Q: The site on this target, the S23 ribosomal protein from Bacteria, has a tryptophan that a binder can reach, a large aromatic side chain with charged residues close by. What does a binder need there? The target's sequence is: MAQDLDIWKDARSLCRVVFAVTSKGLFCRDYRFKDQIRASSGSIMDNIAEGFERGGNKEFIQFLAIAEGPCGETRSQAYRAFDFKYIKQEDLREILDRTMSLSKRISGFISYLKKSTYKGSKYANPKP
The binder is a 94-residue minibinder, and it starts as: DDDEPMSPRVRELMRAFYKAVSAVARQDPAYERAKEAFVRRARELSAEEARQALRRIERARRHNPFVQEAVEENPEELERALDRREAILREAIQ

Computed backbone of the complex, before any changes:
Amino acid sequence: MAQDLDIWKDARSLCRVVFAVTSKGLFCRDYRFKDQIRASSGSIMDNIAEGFERGGNKEFIQFLAIAEGPCGETRSQAYRAFDFKYIKQEDLREILDRTMSLSKRISGFISYLKKSTYKGSKYANPKP
Amino acid sequence: DDDEPMSPRVRELMRAFYKAVSAVARQDPAYERAKEAFVRRARELSAEEARQALRRIERARRHNPFVQEAVEENPEELERALDRREAILREAIQ
Repeated sequence: MAQDLDIWKDARSLCRVVFAVTSKGLFCRDYRFKDQIRASSGSIMDNIAEGFERGGNKEFIQFLAIAEGPCGETRSQAYRAFDFKYIKQEDLREILDRTMSLSKRISGFISYLKKSTYKGSKYANPKP
Repeated sequence: DDDEPMSPRVRELMRAFYKAVSAVARQDPAYERAKEAFVRRARELSAEEARQALRRIERARRHNPFVQEAVEENPEELERALDRREAILREAIQ
């Protein structure tokens, strides 16, 4: 199943949006805050890739669940950036939409992994 | 033998590896810090630990779809970065 790669690509795309909005205007001068939101969105990618490396469905599920936190952090930070006038409403909406979509896809993939024929085995998932 | 247990040092090195790959994939200059962290952690490894890390990185290049996708999009930068990381580990083995 290529679902894990699609979710990772969506996280990368979110990270590129975050990088673009944090690279201009007043946002790029708020070094601490731009580093925070870049790190939060980047952690989504990091947890997906590390979870896959660990090799078992249980451990992958744990890392996918951990990635939900950074999704929420990125959403909260986007609201704060909007309140600070660092981003416009359209940027806020895009980040909110992307993080919500990621959360739903991560949850759906977790559900898929829990339905695996060989629960708990690192070699359990048949390859699509 | 991807099931081989990782020592805490190998685990942290692999985390730094994936952070760097991800940062390059999203074009984030934070990859410089992840690169520096990798070098530092590689120097702390025993020869046995360095061998395990090298096997894992070589396998990731061939079989990890996230690494492969990142390389496909940024081939020149990532191939060089991956070659350099493997060279650092080969030196640690000696």

A: Taking mutations one candidate at a time is a good way to find out, each judged against the current lead, which at first is the starting design. Structures and outcomes alike are computed, not measured: each effect comes from comparing how a structure prediction model scores the interfaces. The tryptophan is the target's W8. Around it lie the target's acidic D4, D46, E50 and E53, its basic K9, R12, R16 and R54, and its greasy L5, M45, I48 and F52.

Q: Begin with Y18→M, in the binder's helix 1. What is the expected binding outcome relative to the current lead?

A: Likely improved, by a plain margin. Y18 lies against the target's A49 and E53 and hydrogen-bonds to E53. M18 keeps both neighbours but gives up that bond. Nearby, the binder's R56 and N64 gain hydrogen bonds to E53, while S22 trades its bond to D46 for one to W8, and K19 loses its salt bridge with D46. Perhaps a flexible, nonpolar side chain suits this spot well enough to make the tyrosine's polar group dispensable. M18 is carried forward.

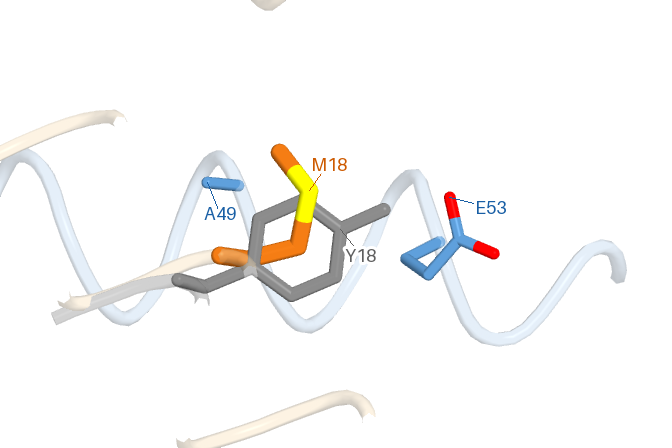
Close-up of Y18→M, with the old side chain in gray, the new one in orange and the target's A49 and E53 in blue. The close-ups each come from a single predicted structure, whose polar contacts are dashed; the text counts only contacts that most of the models share.

Q: Next is R56→V, in helix 3 of the binder. Would you expect it to help this binder engage the target?

A: No, it should hinder engagement badly. In the current lead, R56 forms a salt bridge with the target's E53 and a hydrogen bond to that residue's backbone. Valine has no charge and cannot do either. The model no longer places the binder with confidence, so V56 has no contacts worth reading. The likely reason is the lost partner for E53's negative charge. The lead stands.

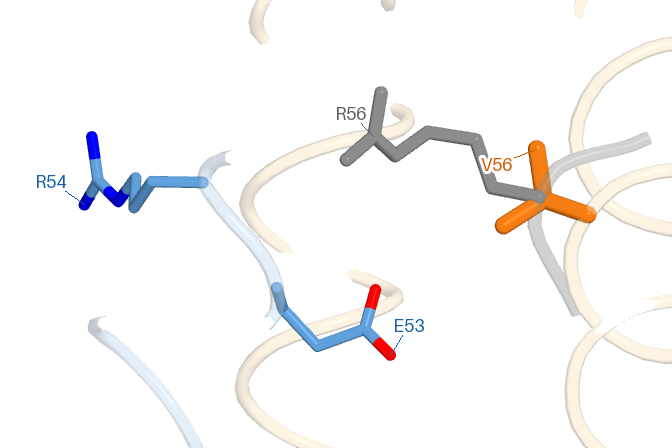
Close-up of R56→V beside the target's E53 and R54.

Q: Now E69→D, in helix 4, which keeps the acid but shortens the side chain. After this mutation, how well does the binder bind?

A: Probably less well than before. E69 touches the target's W8 and K9 and forms salt bridges with K9 and R12. D69 keeps all of that, and even adds contact with L5 and a hydrogen bond to W8. Elsewhere, E73 now touches R12, but S22 loses its own hydrogen bond to W8. The contacts at position 69 don't explain the decline; the shorter side chain may simply fit less comfortably. The lead is unchanged.

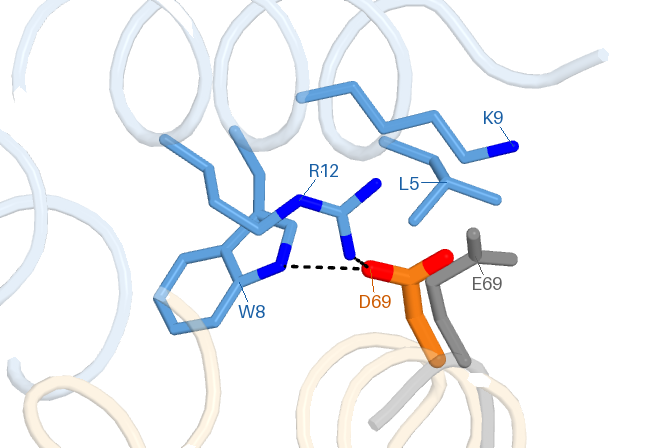
Close-up of E69→D beside the target's L5, W8, K9 and R12.

Q: The next candidate carries two mutations, N64→H+F66→D, one in a loop and one in helix 4. What is their effect on the affinity of the binder for the target?

A: Predicted affinity decreases sharply. N64 rests on the target's F52 and hydrogen-bonds to E53. F66 sits at the centre of the interface, against D4, L5, W8, I48, A49 and F52. With both changed, no reliable placement remains. A charged aspartate in a largely nonpolar pocket that also contains the acidic D4 is a plausible culprit, but this pair cannot separate its effect from the histidine's. Neither mutation is kept.

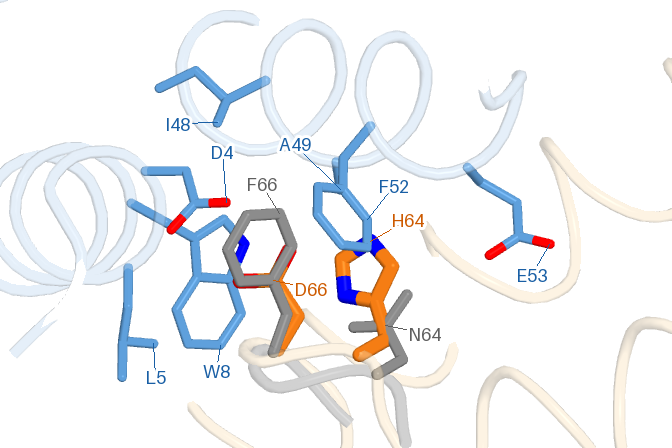
Close-up of N64→H+F66→D, laid onto the earlier design's pose, beside target residues including W8, F52 and E53.

Q: Back to position 56, this time with R56→E. What is the expected binding outcome relative to the current lead?

A: Likely impaired, and by a large margin. The arginine's salt bridge and hydrogen bond to the target's E53 are again at stake, and glutamate reverses the charge, setting acid against acid. The predicted pose becomes untrustworthy. Valine and glutamate share one thing, the loss of the positive charge, which probably matters here. R56 stays.

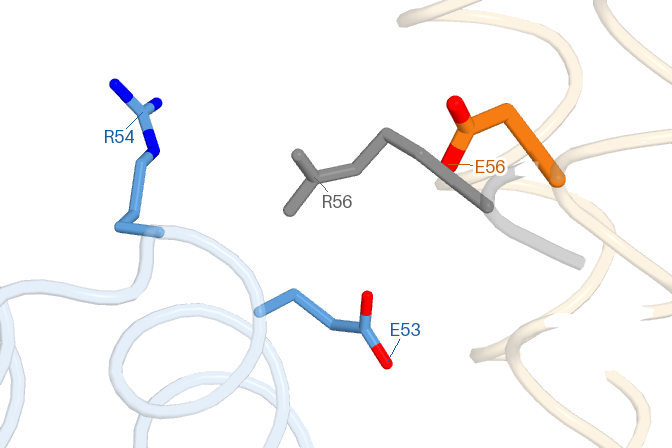
Close-up of R56→E beside the target's E53 and R54.

Q: Consider F66→Y, which keeps the aromatic ring and adds a hydroxyl. Would you expect it to help this binder engage the target?

A: No, it should hinder engagement, though without the collapse predicted for some other candidates. Y66 touches the same six target residues as F66 and gains a hydrogen bond to D4. Yet at a distance, R56 loses both its salt bridge and its hydrogen bond to E53. The added polar group may disturb a mostly nonpolar fit, and one new bond doesn't appear to repay that. F66 remains.

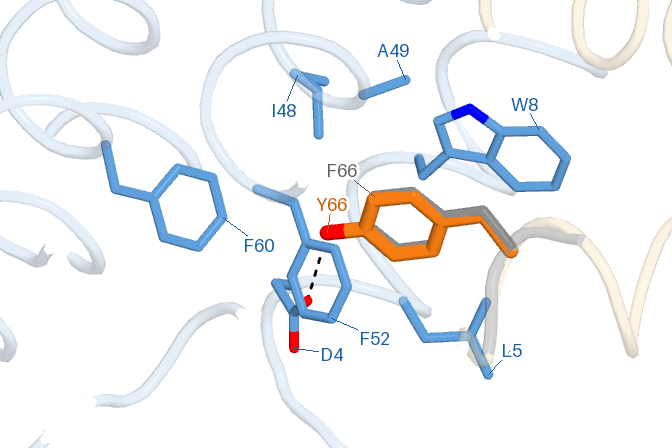
Close-up of F66→Y beside target residues including D4, L5, W8 and F52.

Q: What about F66→N at the same position? After this mutation, how well does the binder bind?

A: Probably far less well than before. Asparagine is smaller than phenylalanine, polar and without a ring, so it is a poor replacement for a side chain that touches L5, W8, I48, A49 and F52 on the target. No dependable pose is predicted. Here the mutation stands alone, so the loss can be assigned to position 66. The lead holds.

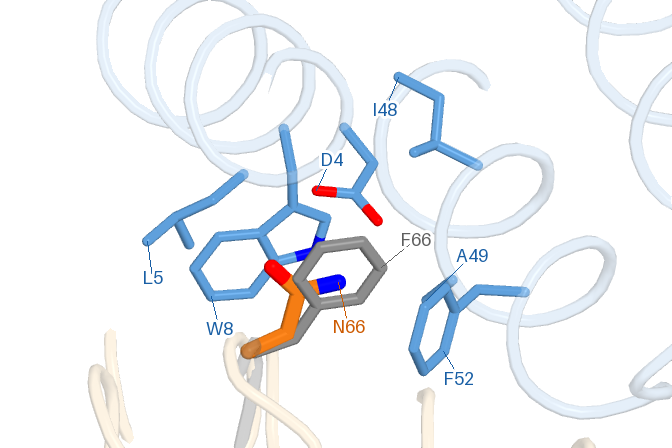
Close-up of F66→N, laid onto the earlier design's pose, beside target residues including L5, W8 and F52.

Q: Returning to helix 4's acid, take E69→K. What is its effect on affinity?

A: Predicted affinity decreases strongly. E69 pairs with two basic target residues, K9 and R12, and lies along W8. Lysine brings a positive charge to a positive patch, so repulsion probably replaces attraction. The model loses confidence in how the partners meet. The mutation is dropped.

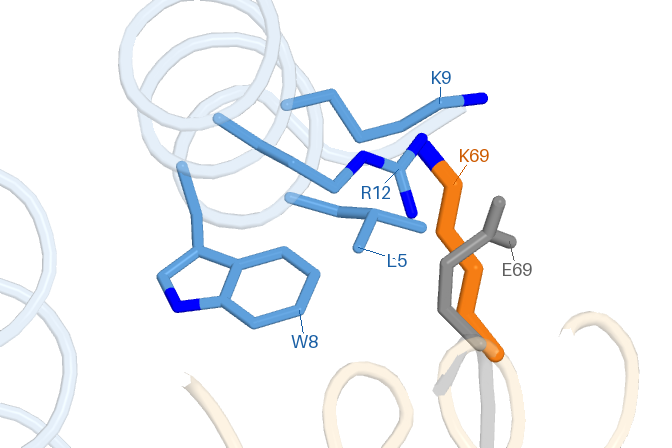
Close-up of E69→K, laid onto the earlier design's pose, beside the target's L5, W8, K9 and R12.

Q: Helix 1 holds another arginine, and the next candidate is R26→H. What is the expected binding outcome relative to the current lead?

A: Likely much impaired. R26 reaches the target's C15, G42 and M45 and forms a salt bridge with D46. Histidine is shorter and usually carries little positive charge near neutral pH, so it probably can't cover both roles. No pose can be trusted for the variant. R26 is retained.

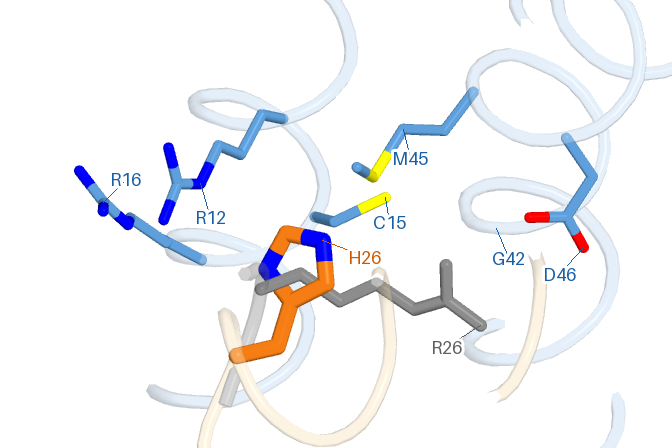
Close-up of R26→H beside target residues including C15, G42, M45 and D46.

Q: Another double follows: R11→Q+F66→W, at the two ends of the interface. Would you expect it to help this binder engage the target?

A: No, it should hinder engagement severely. R11 rests against the target's R54 despite their like charges, while F66 fills the pocket around W8. Glutamine removes a charge; tryptophan keeps an aromatic ring but is bulkier. The interface is no longer predicted with confidence. Tryptophan may be too large for the pocket, but the two mutations arrive together, so neither can be blamed on its own. Both are set aside.

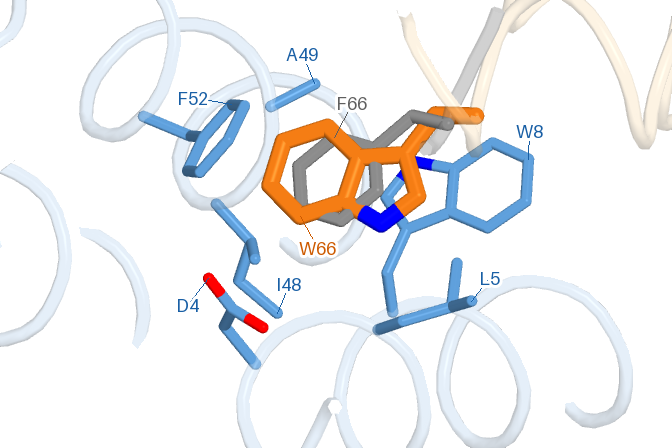
Close-up of F66→W, from the candidate R11→Q+F66→W, beside target residues including L5, W8 and F52.

Q: Then F66→V, nonpolar but smaller. After this mutation, how well does the binder bind?

A: Probably much less well than before. Valine keeps the greasy character of F66 but not its ring or its size, and the predicted pose is lost. Being nonpolar is apparently not enough next to W8 and F52; the likely shortfall is bulk, aromaticity or both. The lead still has F66.

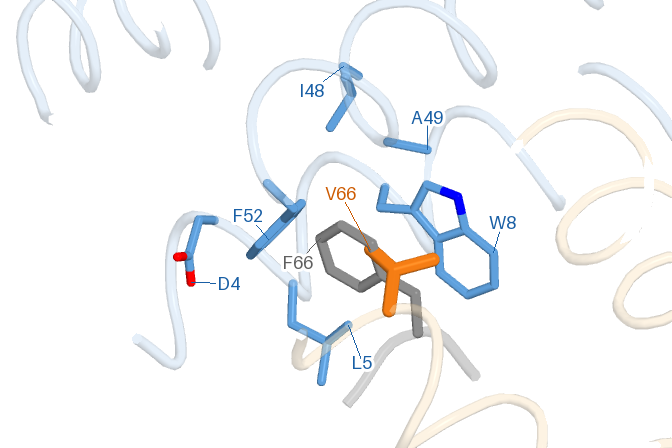
Close-up of F66→V beside target residues including L5, W8, I48 and F52.

Q: Position 11 comes up alone with R11→D, which turns a like-charge neighbour of the target's R54 into an opposite one. What is its effect on affinity?

A: Predicted affinity decreases. D11 does form a salt bridge with R54, where R11 only lay against it. But R15 now sits close to R54 with the same charge, S22 loses its hydrogen bond to W8, and R56 loses both of its links to E53. The local gain may be outweighed by those losses. R11 stays in place.

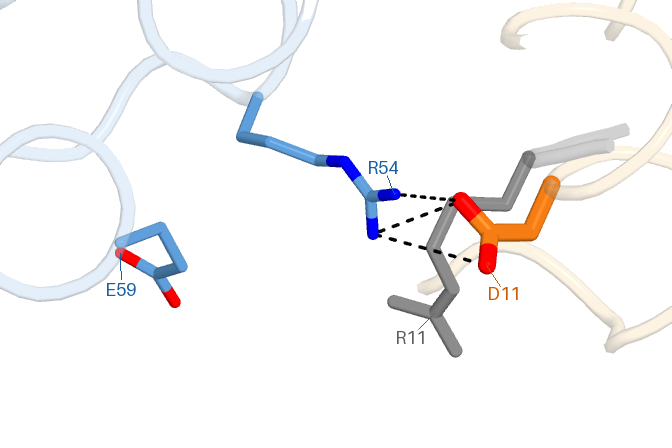
Close-up of R11→D beside the target's R54 and E59.

Q: Beside the central phenylalanine is a proline at the start of helix 4. What is the expected binding outcome of P65→W relative to the current lead?

A: Likely impaired by a wide margin. P65 is a compact residue touching the target's L5 and F52. Tryptophan is nonpolar enough for such neighbours but far larger, and probably doesn't fit the space. No credible pose emerges. The proline is kept.

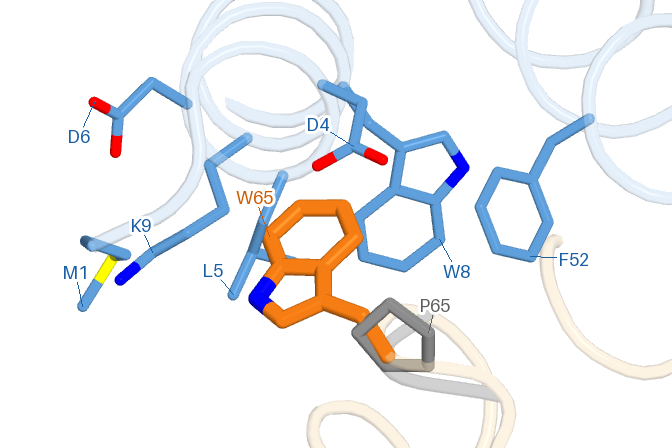
Close-up of P65→W, laid onto the earlier design's pose, beside target residues including L5, W8 and F52.

Q: Position 11 again, now with R11→K, which preserves the charge. Would you expect it to help this binder engage the target?

A: Yes, it should help. K11 does what R11 did: it lies against the target's R54, with like charges near each other. No listed contact changes, so the contacts don't explain the predicted gain. K11 joins M18 in the new lead.

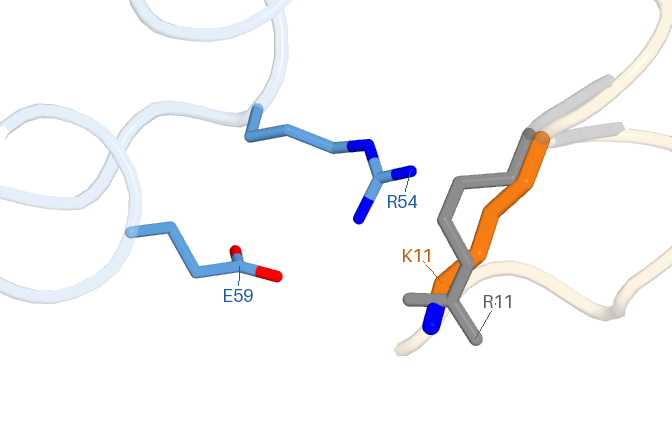
Close-up of R11→K beside the target's R54 and E59.

Q: On that lead, take R26→S. After this mutation, how well does the binder bind?

A: Probably far less well than before. Serine is small and uncharged, so it can't replace R26's salt bridge with the target's D46 or its reach across C15, G42 and M45. Confidence in the pose disappears, as it does with histidine. Both results fit a need for a long, positively charged side chain. R26 remains.

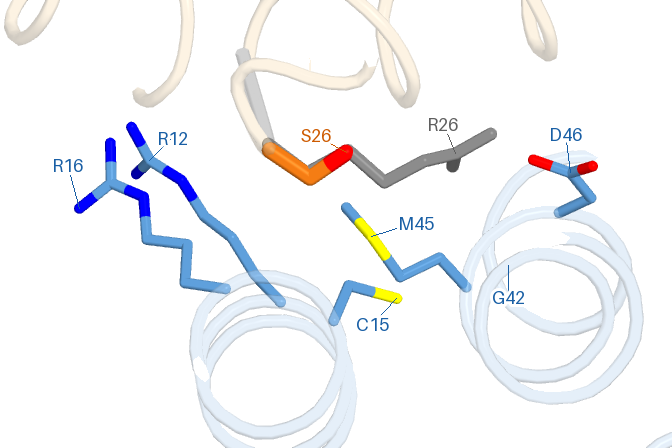
Close-up of R26→S beside target residues including C15, G42, M45 and D46.

Q: Two mutations in helix 4 come next, Q68→R+E73→Q. What is their effect on affinity?

A: Predicted affinity increases. Position 68 has no steady contact with the target before or after. E73 gives up salt bridges with the target's R12 and R16, and Q73 only grazes R12. A25's backbone hydrogen bond to R16 and P65's contact with L5 go too. The contacts would suggest a loss, so they don't explain this result, and the credit can't be divided between the two. Both are carried forward.

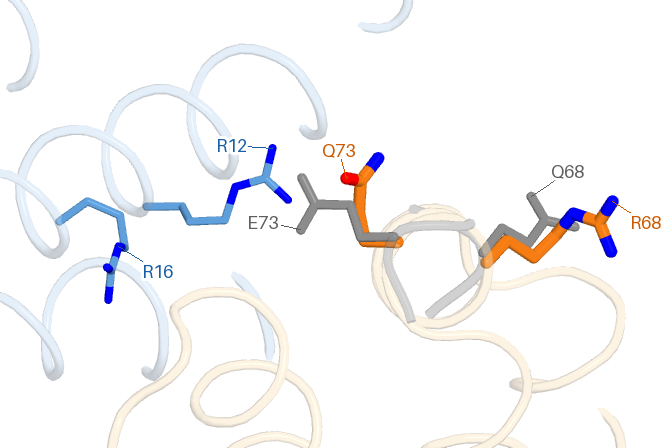
Close-up of Q68→R+E73→Q beside the target's R12 and R16.

Q: Now S22→G+F66→M, in helices 1 and 4. What is the expected binding outcome relative to the current lead?

A: Likely impaired. M66 still touches all six target residues that F66 does. G22, with no side chain to offer, loses the hydrogen bond to W8 and makes only slight contact with M45 and D46. M14 and K19 lose their contacts with E53 and D46, and R56 its hydrogen bond to E53's backbone. The missing serine bond may contribute, but the pair leaves the shares unsettled. The lead is unchanged.

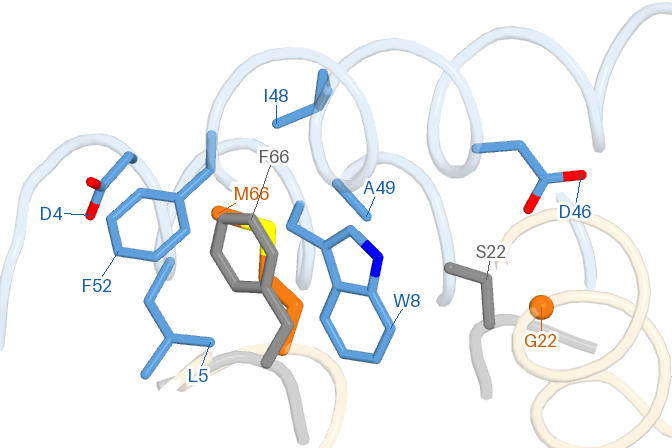
Close-up of S22→G+F66→M beside target residues including L5, W8, D46 and F52.

Q: Which design is best overall, then?

A: The one carrying R11→K+Y18→M+Q68→R+E73→Q. It is predicted to bind far better than the start, with a confidently modelled interface, though whether it really binds is unknown. Its sequence is: DDDEPMSPRVKELMRAFMKAVSAVARQDPAYERAKEAFVRRARELSAEEARQALRRIERARRHNPFVREAVEQNPEELERALDRREAILREAIQ

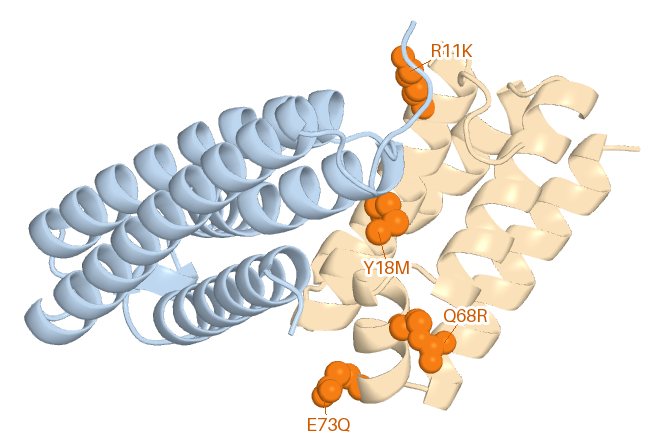
The whole final complex, with the target in pale blue, the binder in pale orange and the side chains that differ from the start as orange spheres.

Q: So what does this target want from a binder?

A: The predictions favor phenylalanine at binder position 66, in the pocket formed by the target's D4, L5, W8, I48, A49 and F52. Tyrosine costs something there, and asparagine or valine costs far more. Aspartate, tryptophan and methionine also do worse, but only alongside second mutations. Next to it, P65 is best left compact.

Around that core, charge matters. Arginine is favored at 56, facing E53, and at 26, facing D46; every replacement tried at either is predicted to be far worse. Position 69 needs an acid facing K9 and R12, with glutamate preferred to aspartate and lysine to be avoided.

At the edges, attraction alone is a poor guide. Lysine at 11 is favored over arginine beside R54, while aspartate is worse despite its salt bridge. Methionine at 18 is favored over tyrosine, and glutamine at 73 comes with a gain, though only together with arginine at 68. Keeping serine at 22 looks prudent, but its value isn't isolated. Above all, avoid a polar or undersized side chain at 66, and avoid losing the positive charge at 26 or 56.